The site studied here on the YdhG-like domain-containing protein from unclassified Candidatus Saccharibacteria poses a mixed chemical problem. Its strands and loops present tyrosines, which are both greasy and able to hydrogen bond, alongside prolines, histidines, glycines and basic side chains. A binder has to cover the nonpolar surfaces while accommodating the polar groups among them.

Target sequence: MHPLRPKVENIDEYLKLFPSDTQEKLEQIRTLIKESAPDTTETISYAIPCYKLGKKPVIYFAGYEKHVGIYPLPHNIDEAFEKELSSYVAGKGTLKFMLDQPLPIALIKKVILHKYAEAARNT

Starting minibinder, 70 residues: SKEEHMDKVFQYLLKGQTKKAYEILKQRDDIFEDEYIVFFGVNYGELLSQKKSDKIIDLFKELVKIKKAQ

In silico complex, binder last:
């Protein structure tokens, strides 16, 4: 049986599970969320970082051996935005960013803003 | 627990046992479709081909539609 991921209580503890290079990229994502969606709260859900607006999940992210993931894909995006994301889409639920490449900061910020607006619109 | 129920749902879907997956899914009234897809991606995404992962996500989405329709 595959062991469950370590239980952590907060994002600071989660980050310590990873090598420093991975921590740096996870911290970049964390910083972008705090800047772009300031009304959200930091938590751990399903053993990974999650930001919520009230009770509604806005965005999740996680570290892996060779990439970081952002979940879930944004909904109701136009064709131009879909094209920008296309090389990072992993199947039907994941944006996947390889650790051996710099994070596309401006694109990730667009994703965060879009998902934040989606969550805020339904409050 | 919700996490245990989520895991059983996807294990049954992986085995092609869609009816059993649905019976567990029916027990929950706190379903957020995106949460279950996140759970699946986190726990199964590295273990499966992208084609198989997408198929399981599609099956799960269909079950959620059926549950909402009653």
């Amino acid at each position: 049986m595959h062991p469950l991921r370590p239980k952590v209580e907060n994002i600071d503890e989660y980050l310590k599970l990873f090598p420093s290079d991975t921590q740096e990229k996870l911290e970049q994502i964390r910083t972008l969320i705090k800047e772009s969606a300031p009304d959200t709260t930091e938590t751990i859900s399903y053993a990974i970082p999650c930001y919520k607006l009230g009770k509604k999940p806005v965005i999740y992210f996680a570290g892996y051996e060779k990439h970081v993931g952002i979940y879930p894909l944004p909904h109701n995006i136009d064709e131009a935005f879909e094209k920008e994301l296309s090389s990072y889409v992993a199947g039907k639920g994941t944006l996947k960013f390889m650790l051996d490449q710099p994070l596309p900061i401006a694109l990730i910020k667009k994703v965060i803003l879009h998902k934040y607006a989606e969550a805020a619109r339904n409050t | 627990s919700k996490e245990e129920h989520m895991d059983k749902v996807f294990q049954y879907l992986l085995k092609g046992q869609t009816k059993k997956a649905y019976e567990i899914l029916k027990q929950r009234d706190d379903i957020f479709e995106d949460e279950y897809i996140v759970f699946f991606g986190v726990n199964y995404g590295e273990l499966l081909s992208q084609k198989k992962s997408d198929k399981i996500i599609d099956l799960f989405k269909e079950l959620v539609k059926i549950k909402k329709a009653q």

All structures and binding effects described here are computed predictions, and none has been measured. Each mutant is made from, and compared with, the best design so far, called the reference. The first reference is the starting minibinder, which has no reliably modelled position on the target.

The swap p.Met6Asp, in helix 1 of the binder, is predicted to be damaging. It replaces a flexible hydrophobic side chain with a short acid that generally favors helices less. Neither version docks convincingly, so no specific contact can be blamed.

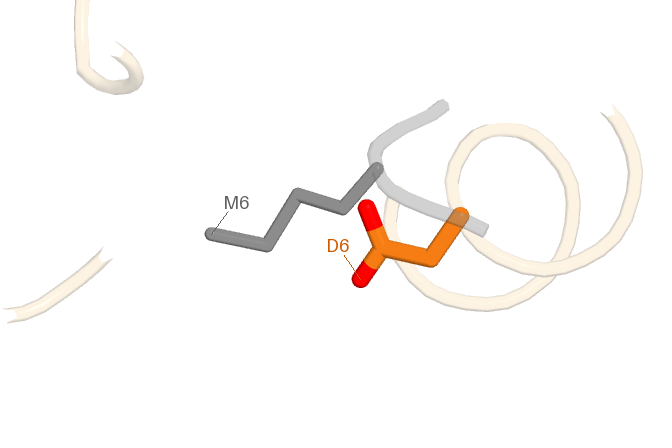
Close-up of p.Met6Asp with the old binder laid onto the new pose, the old side chain gray and the new one orange; target residues, blue in these views, are too distant to be drawn. These views use one predicted model apiece and draw its polar contacts as dashes; the description keeps to bonds found in a majority of the models.

In helix 3, p.Val38Asn is predicted to be damaging. A polar amide takes the place of a small branched hydrocarbon, and the binder's placement remains uncertain. The loss of nonpolar surface is a possible cause.

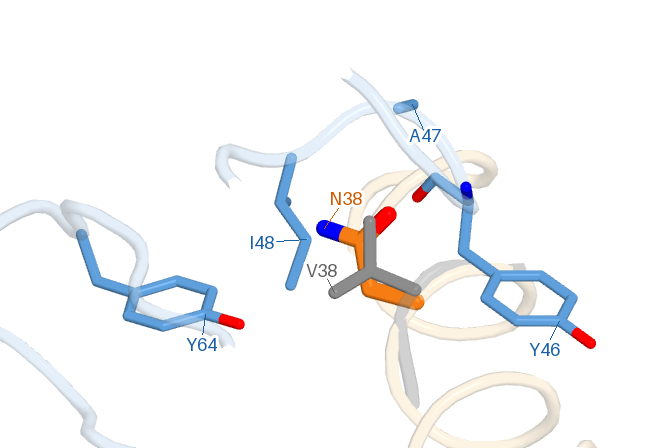
Close-up of p.Val38Asn, with the old binder laid onto the new pose, beside target Tyr46, Ala47, Ile48 and Tyr64.

At the same position, p.Val38Trp is predicted to be damaging as well. The large indole ring yields no dependable binding mode. With both a polar and a bulky replacement faring worse, the position may prefer a compact hydrophobic residue.

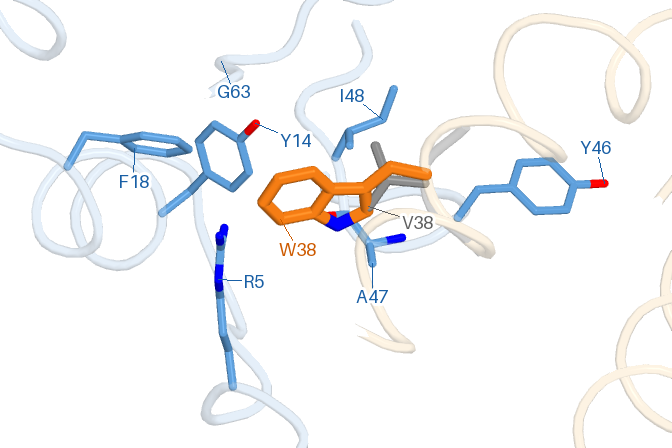
Close-up of p.Val38Trp, with the old binder laid onto the new pose, among target residues including Arg5, Tyr46 and Ile48.

The mutant p.Glu35Ile, also in helix 3, is predicted to be damaging. It exchanges a carboxylate for a branched side chain that cannot hydrogen bond, but the complex is too poorly defined to show why this matters.

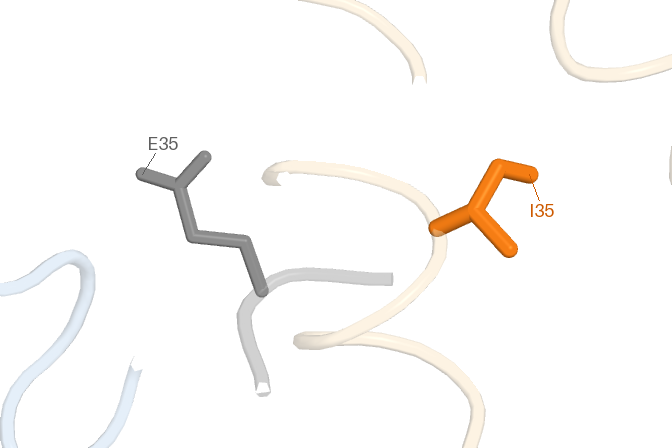
Close-up of p.Glu35Ile, with the old binder laid onto the new pose and no target residue near enough to draw.

Combining swaps in helices 3 and 4, p.Glu35Pro/p.Glu46Pro/p.Asp58Ala is predicted to be damaging. The binder loses three acids and still has no settled placement. Proline lacks the backbone NH that a helix uses, so distortion of helix 3 is plausible, although the individual effects cannot be separated.

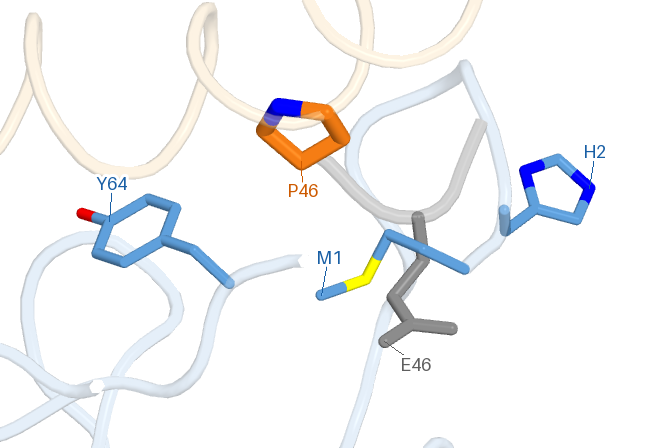
Close-up of p.Glu46Pro, with the old binder laid onto the new pose, near target Met1, His2 and Tyr64.

For p.Glu35Met, the effect is predicted to be damaging. Methionine is unbranched and suits helices, yet docking stays unresolved. This hints that the carboxylate matters at binder position 35, beyond any question of helix stability.

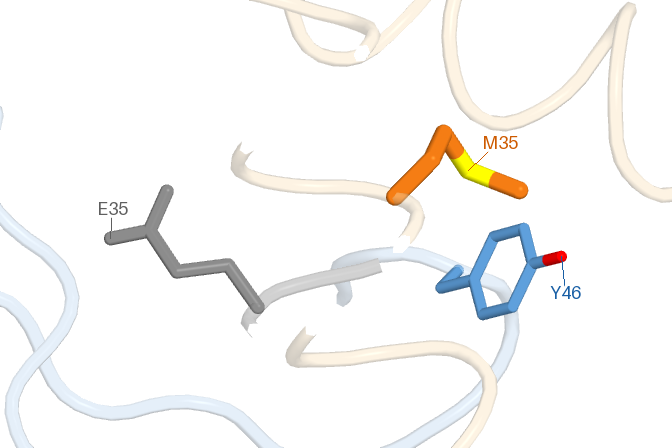
Close-up of p.Glu35Met, with the old binder laid onto the new pose, near target Tyr46.

In helix 4, p.Asp54Tyr is predicted to be tolerated, with essentially no change. The new tyrosine only grazes target Lys92, apparently too little to be useful. The starting design remains the reference.

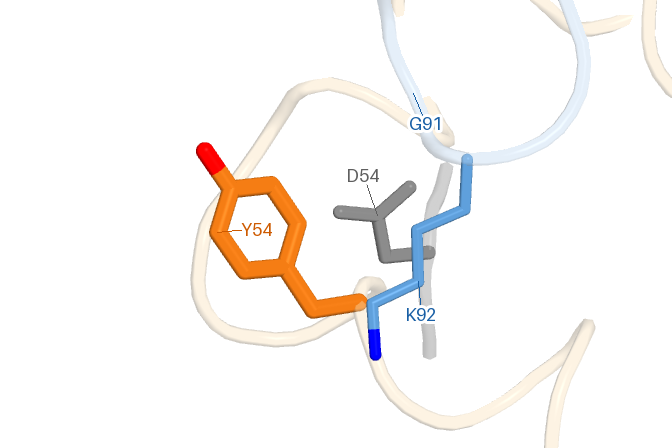
Close-up of p.Asp54Tyr beside target Gly91 and Lys92.

The swap p.Gly41Asn, in helix 3, is predicted to be strongly advantageous. The binder now adopts a defined position, with Asn41 resting against target Tyr71 and Gly93 and hydrogen bonding to the Gly93 backbone. A target glycine leaves its main chain accessible, which suits a short amide, and replacing the binder's own glycine may also steady the helix. This mutant becomes the reference.

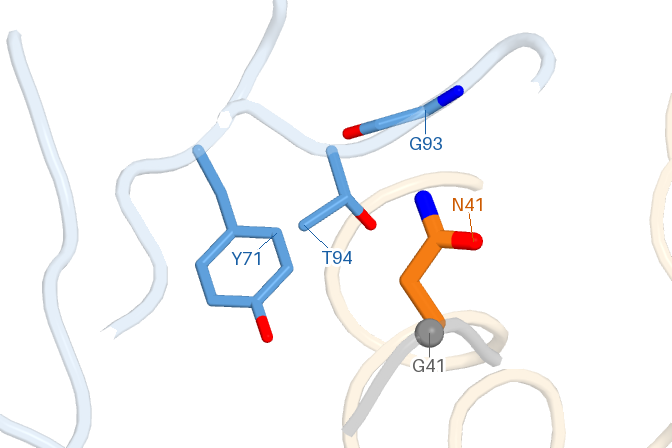
Close-up of p.Gly41Asn with target Tyr71, Gly93 and Thr94.

Within helix 3, p.Asp34Asn/p.Glu35Val/p.Glu46Tyr is predicted to be severely damaging. In the reference, binder Asp34 lies against target Pro72 and His75 and hydrogen bonds to the histidine. Binder Glu35 contacts target Tyr46 and Pro57, bonding to the tyrosine, while binder Glu46 touches target Tyr64 and bonds to His67 and Tyr71. With all three acids replaced, the defined binding mode disappears. They probably act as polar anchors, though their separate contributions are unresolved.

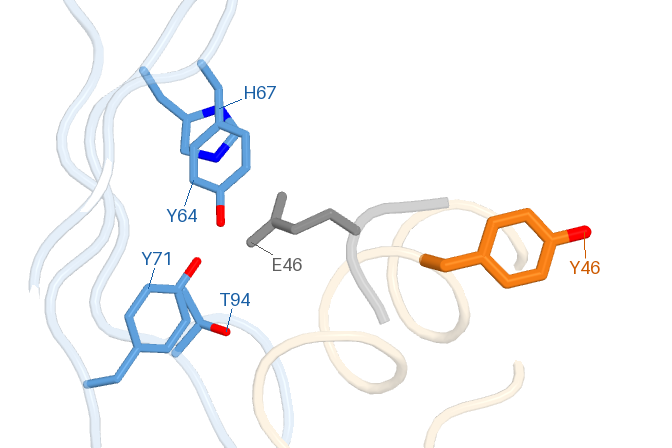
Close-up of p.Glu46Tyr, with the mutant laid onto the earlier design's pose, among target Tyr64, His67, Tyr71 and Thr94.

Near the start of helix 1, p.Lys2Glu is predicted to be advantageous. The lysine only brushes target Tyr46, whereas the glutamate hydrogen bonds to it, as befits a carboxylate beside a phenolic hydroxyl. Binder Glu35 also gains a hydrogen bond and close contact with target Tyr60, and binder Val38 meets target Tyr46. Binder Asn41 loses its bond to the target Gly93 backbone, so that bond appears dispensable. The swap is kept in the new reference.

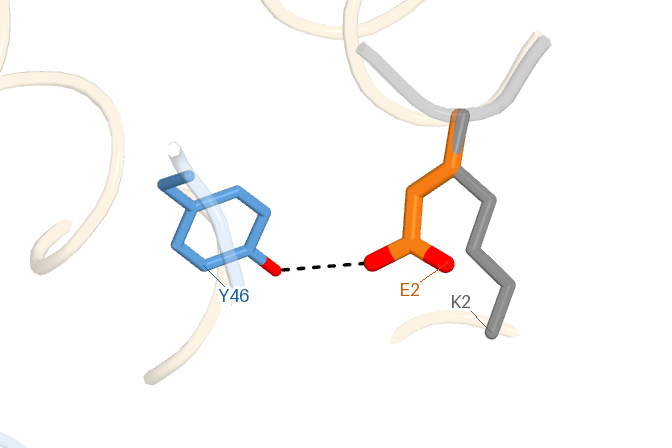
Close-up of p.Lys2Glu beside target Tyr46.

The helix 4 swap p.Gln50Leu is predicted to be highly damaging. Glutamine lies against target Gly91 and hydrogen bonds to its backbone, while leucine cannot form that bond and makes only glancing contact. Binder Glu35 gains contact with target Tyr46, but binder Asp34, Glu35 and Asn41 lose their packing with target His75, Tyr60 and Gly93, respectively. A polar side chain against this loop therefore seems to help seat the whole binder.

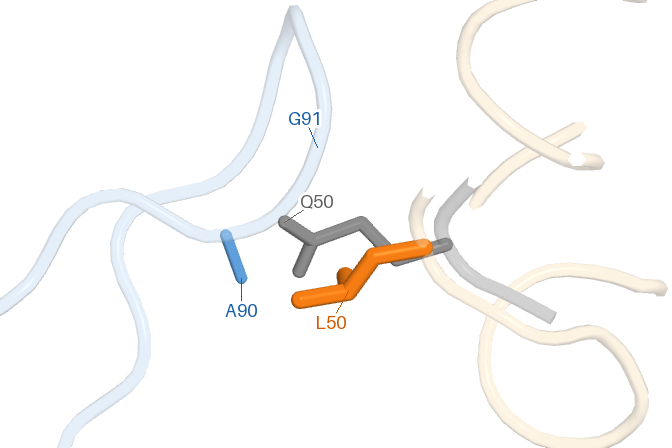
Close-up of p.Gln50Leu with target Ala90 and Gly91.

The mutant p.Gln17Glu/p.Gln50Leu/p.Phe60Leu is also predicted to be severely damaging, and it can no longer be placed reliably. Binder Gln17, in a loop, and Phe60, in helix 4, make no persistent contact with the target in the reference. Removing the bond from binder Gln50 to target Gly91 is the likeliest cause, given the cost of that swap alone, but the other two may contribute.

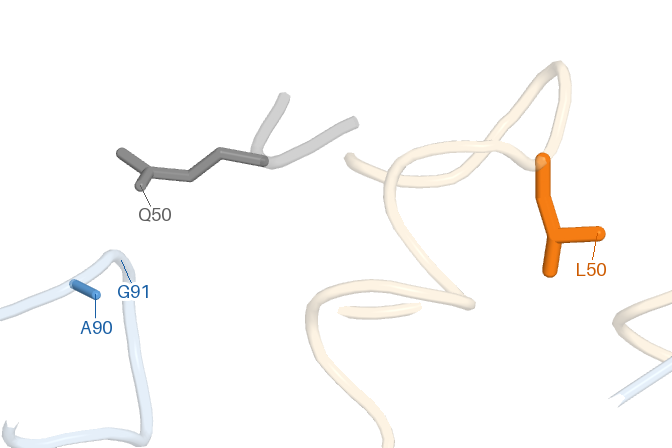
Close-up of p.Gln50Leu, with the mutant laid onto the earlier design's pose, near target Ala90 and Gly91.

With p.Gln17Glu/p.Phe32Ser/p.Gln50Leu, the result is predicted to be strongly damaging. The binder shifts, and none of the new side chains engages the target consistently. Gone are the contacts of binder loop residue Phe32 with target Lys56 and Pro57, and of binder Gln50 with target Gly91. Binder Glu3 leaves target Tyr46 for Pro57 and a salt bridge with target Lys52, and binder Asp7 bonds to the target Tyr46 backbone. These gains evidently do not compensate, as binder Asp34 and Glu35 also part from target Pro72 and Pro57.

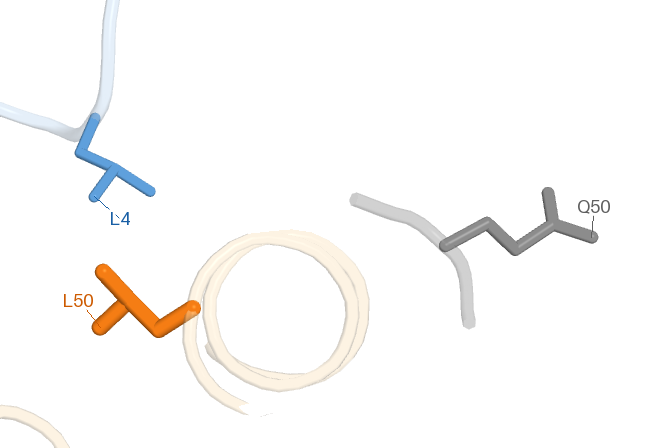
Close-up of p.Gln50Leu, with the old binder laid onto the new pose, near target Leu4.

On its own, p.Phe32Ser is predicted to be tolerated, leaving the design about level with the reference. Serine gives up the ring's contacts with target Lys56 and Pro57. Binder Glu35 also disengages from target Tyr60, and binder Glu46 from target Tyr64. New hydrogen bonds may offset this, linking binder Asn41 to target Thr94 and the backbones of binder Val42 and Asp54 to target Tyr64 and Lys92. The phenylalanine looks nonessential, which points toward p.Gln50Leu as the main liability in the preceding mutant. The reference is unchanged.

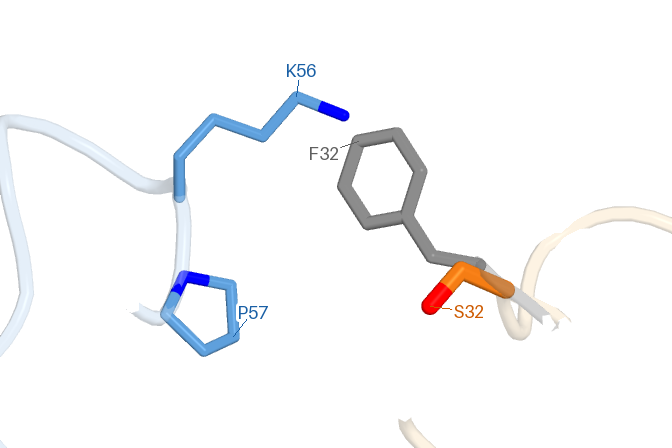
Close-up of p.Phe32Ser with target Lys56 and Pro57.

The helix 1 swap p.Glu3Asp is predicted to be damaging. Both acids lie against target Tyr46, and the only contact lost is elsewhere, between binder Asn41 and target Gly93. Aspartate's shorter reach or weaker helix preference could be responsible, but the contacts offer no clear explanation.

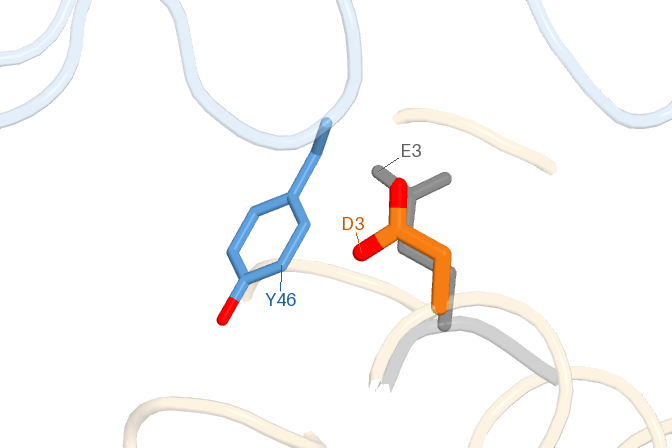
Close-up of p.Glu3Asp beside target Tyr46.

Spanning helices 1 and 3, p.Glu2Ala/p.Ile37Leu/p.Glu46Leu is predicted to be heavily damaging, with no trustworthy docking remaining. Alanine cannot keep the hydrogen bond from binder Glu2 to target Tyr46, nor can leucine keep that from binder Glu46 to target His67. Binder Ile37 only skims target Lys92 and Gly93 in the reference. The missing carboxylates are the more plausible cause, although no swap is isolated.

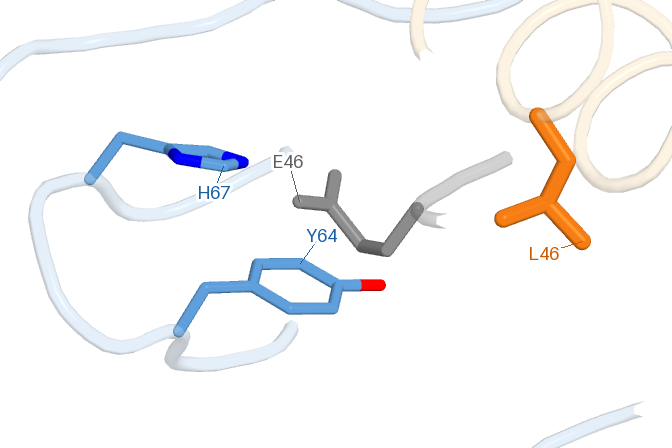
Close-up of p.Glu46Leu, with the mutant laid onto the earlier design's pose, near target Tyr64 and His67.

The single swap p.Glu35Leu is predicted to be severely damaging. Leucine preserves the glutamate's packing against target Pro57 and Tyr60 but forfeits its hydrogen bonds to target Tyr46 and Tyr60. Nonpolar contact alone thus appears insufficient here, in agreement with the earlier isoleucine and methionine mutants.

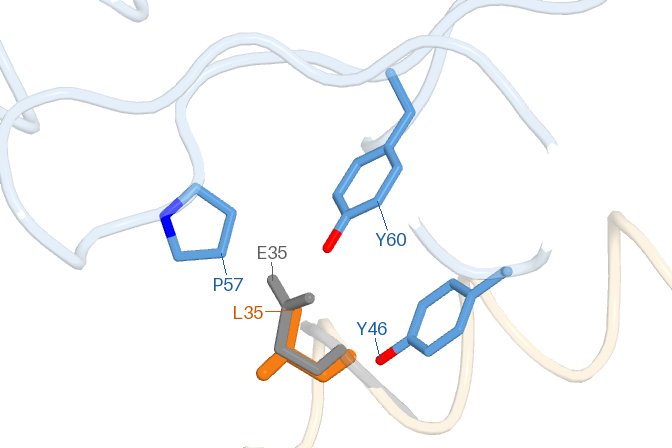
Close-up of p.Glu35Leu with target Tyr46, Pro57 and Tyr60.

Across helices 1, 2 and 4, p.Lys15Asn/p.Thr18Lys/p.Lys52Glu is predicted to be advantageous. None of these binder positions has lasting contact with the target before or after, but binder Glu3 gains a salt bridge with target Arg5. The effect is presumably indirect, perhaps through a more negative overall charge or a subtle adjustment of the helices, and cannot be assigned to one swap. All three are carried forward.

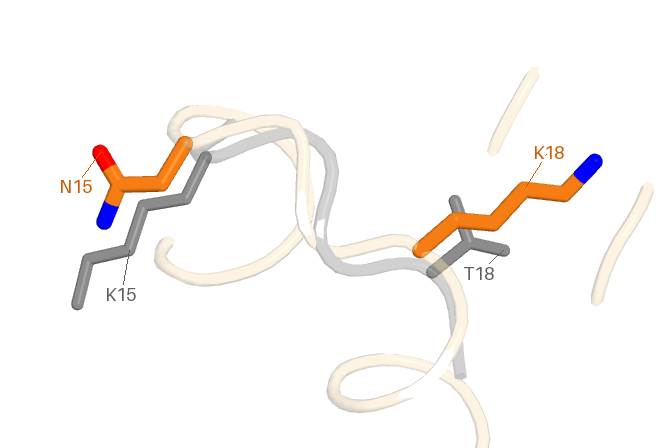
Close-up of p.Lys15Asn and p.Thr18Lys, with no target residue near enough to draw.

The best design overall is p.Lys2Glu/p.Lys15Asn/p.Thr18Lys/p.Gly41Asn/p.Lys52Glu. It has a confidently modelled interface and is predicted to bind far better than the starting minibinder.

Final sequence: SEEEHMDKVFQYLLNGQKKKAYEILKQRDDIFEDEYIVFFNVNYGELLSQKESDKIIDLFKELVKIKKAQ

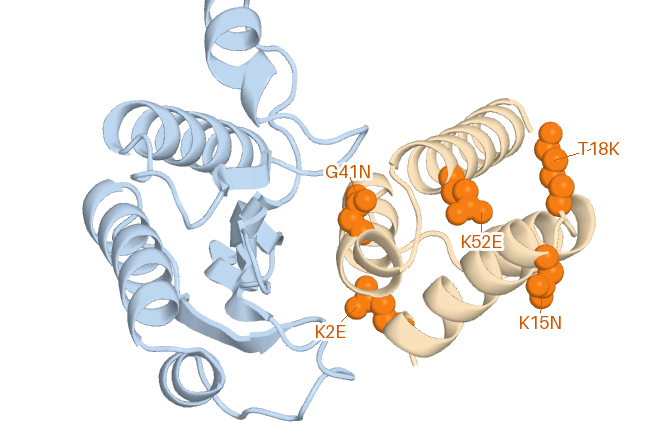
The whole final complex, with the target pale blue, the binder pale orange and side chains that differ from the start as orange spheres.

The predictions favor a binder whose helix 3 combines a hydrophobic center with polar flanks. Binder Val38 sits among target Tyr46, Tyr60, Tyr71 and Pro72, where a compact nonpolar residue appears best. Binder Val42 covers target Ile48 and Tyr71, and binder Met6 and Phe39 meet target Tyr46. Beside this center, the models favor asparagine over glycine at binder position 41, against target Tyr71 and Gly93, and glutamate at position 35, bonding to target Tyr46 and Tyr60. Binder Asp34 and Glu46 bond to target His75 and His67, though their importance is inferred only from combined swaps.

In helix 1, the predictions favor glutamate at binder positions 2 and 3, near target Tyr46, with Glu3 joining binder Asn43 in engaging target Arg5. In helix 4 they favor glutamine at position 50 against target Ala90 and Gly91, while binder Asp54, Ile57 and Asp58 surround target Lys92, the last forming a salt bridge. The changes they disfavor are hydrophobic replacements for binder Glu35 or Gln50, asparagine or tryptophan at position 38, aspartate at positions 3 or 6, and removal of several interface acids at once.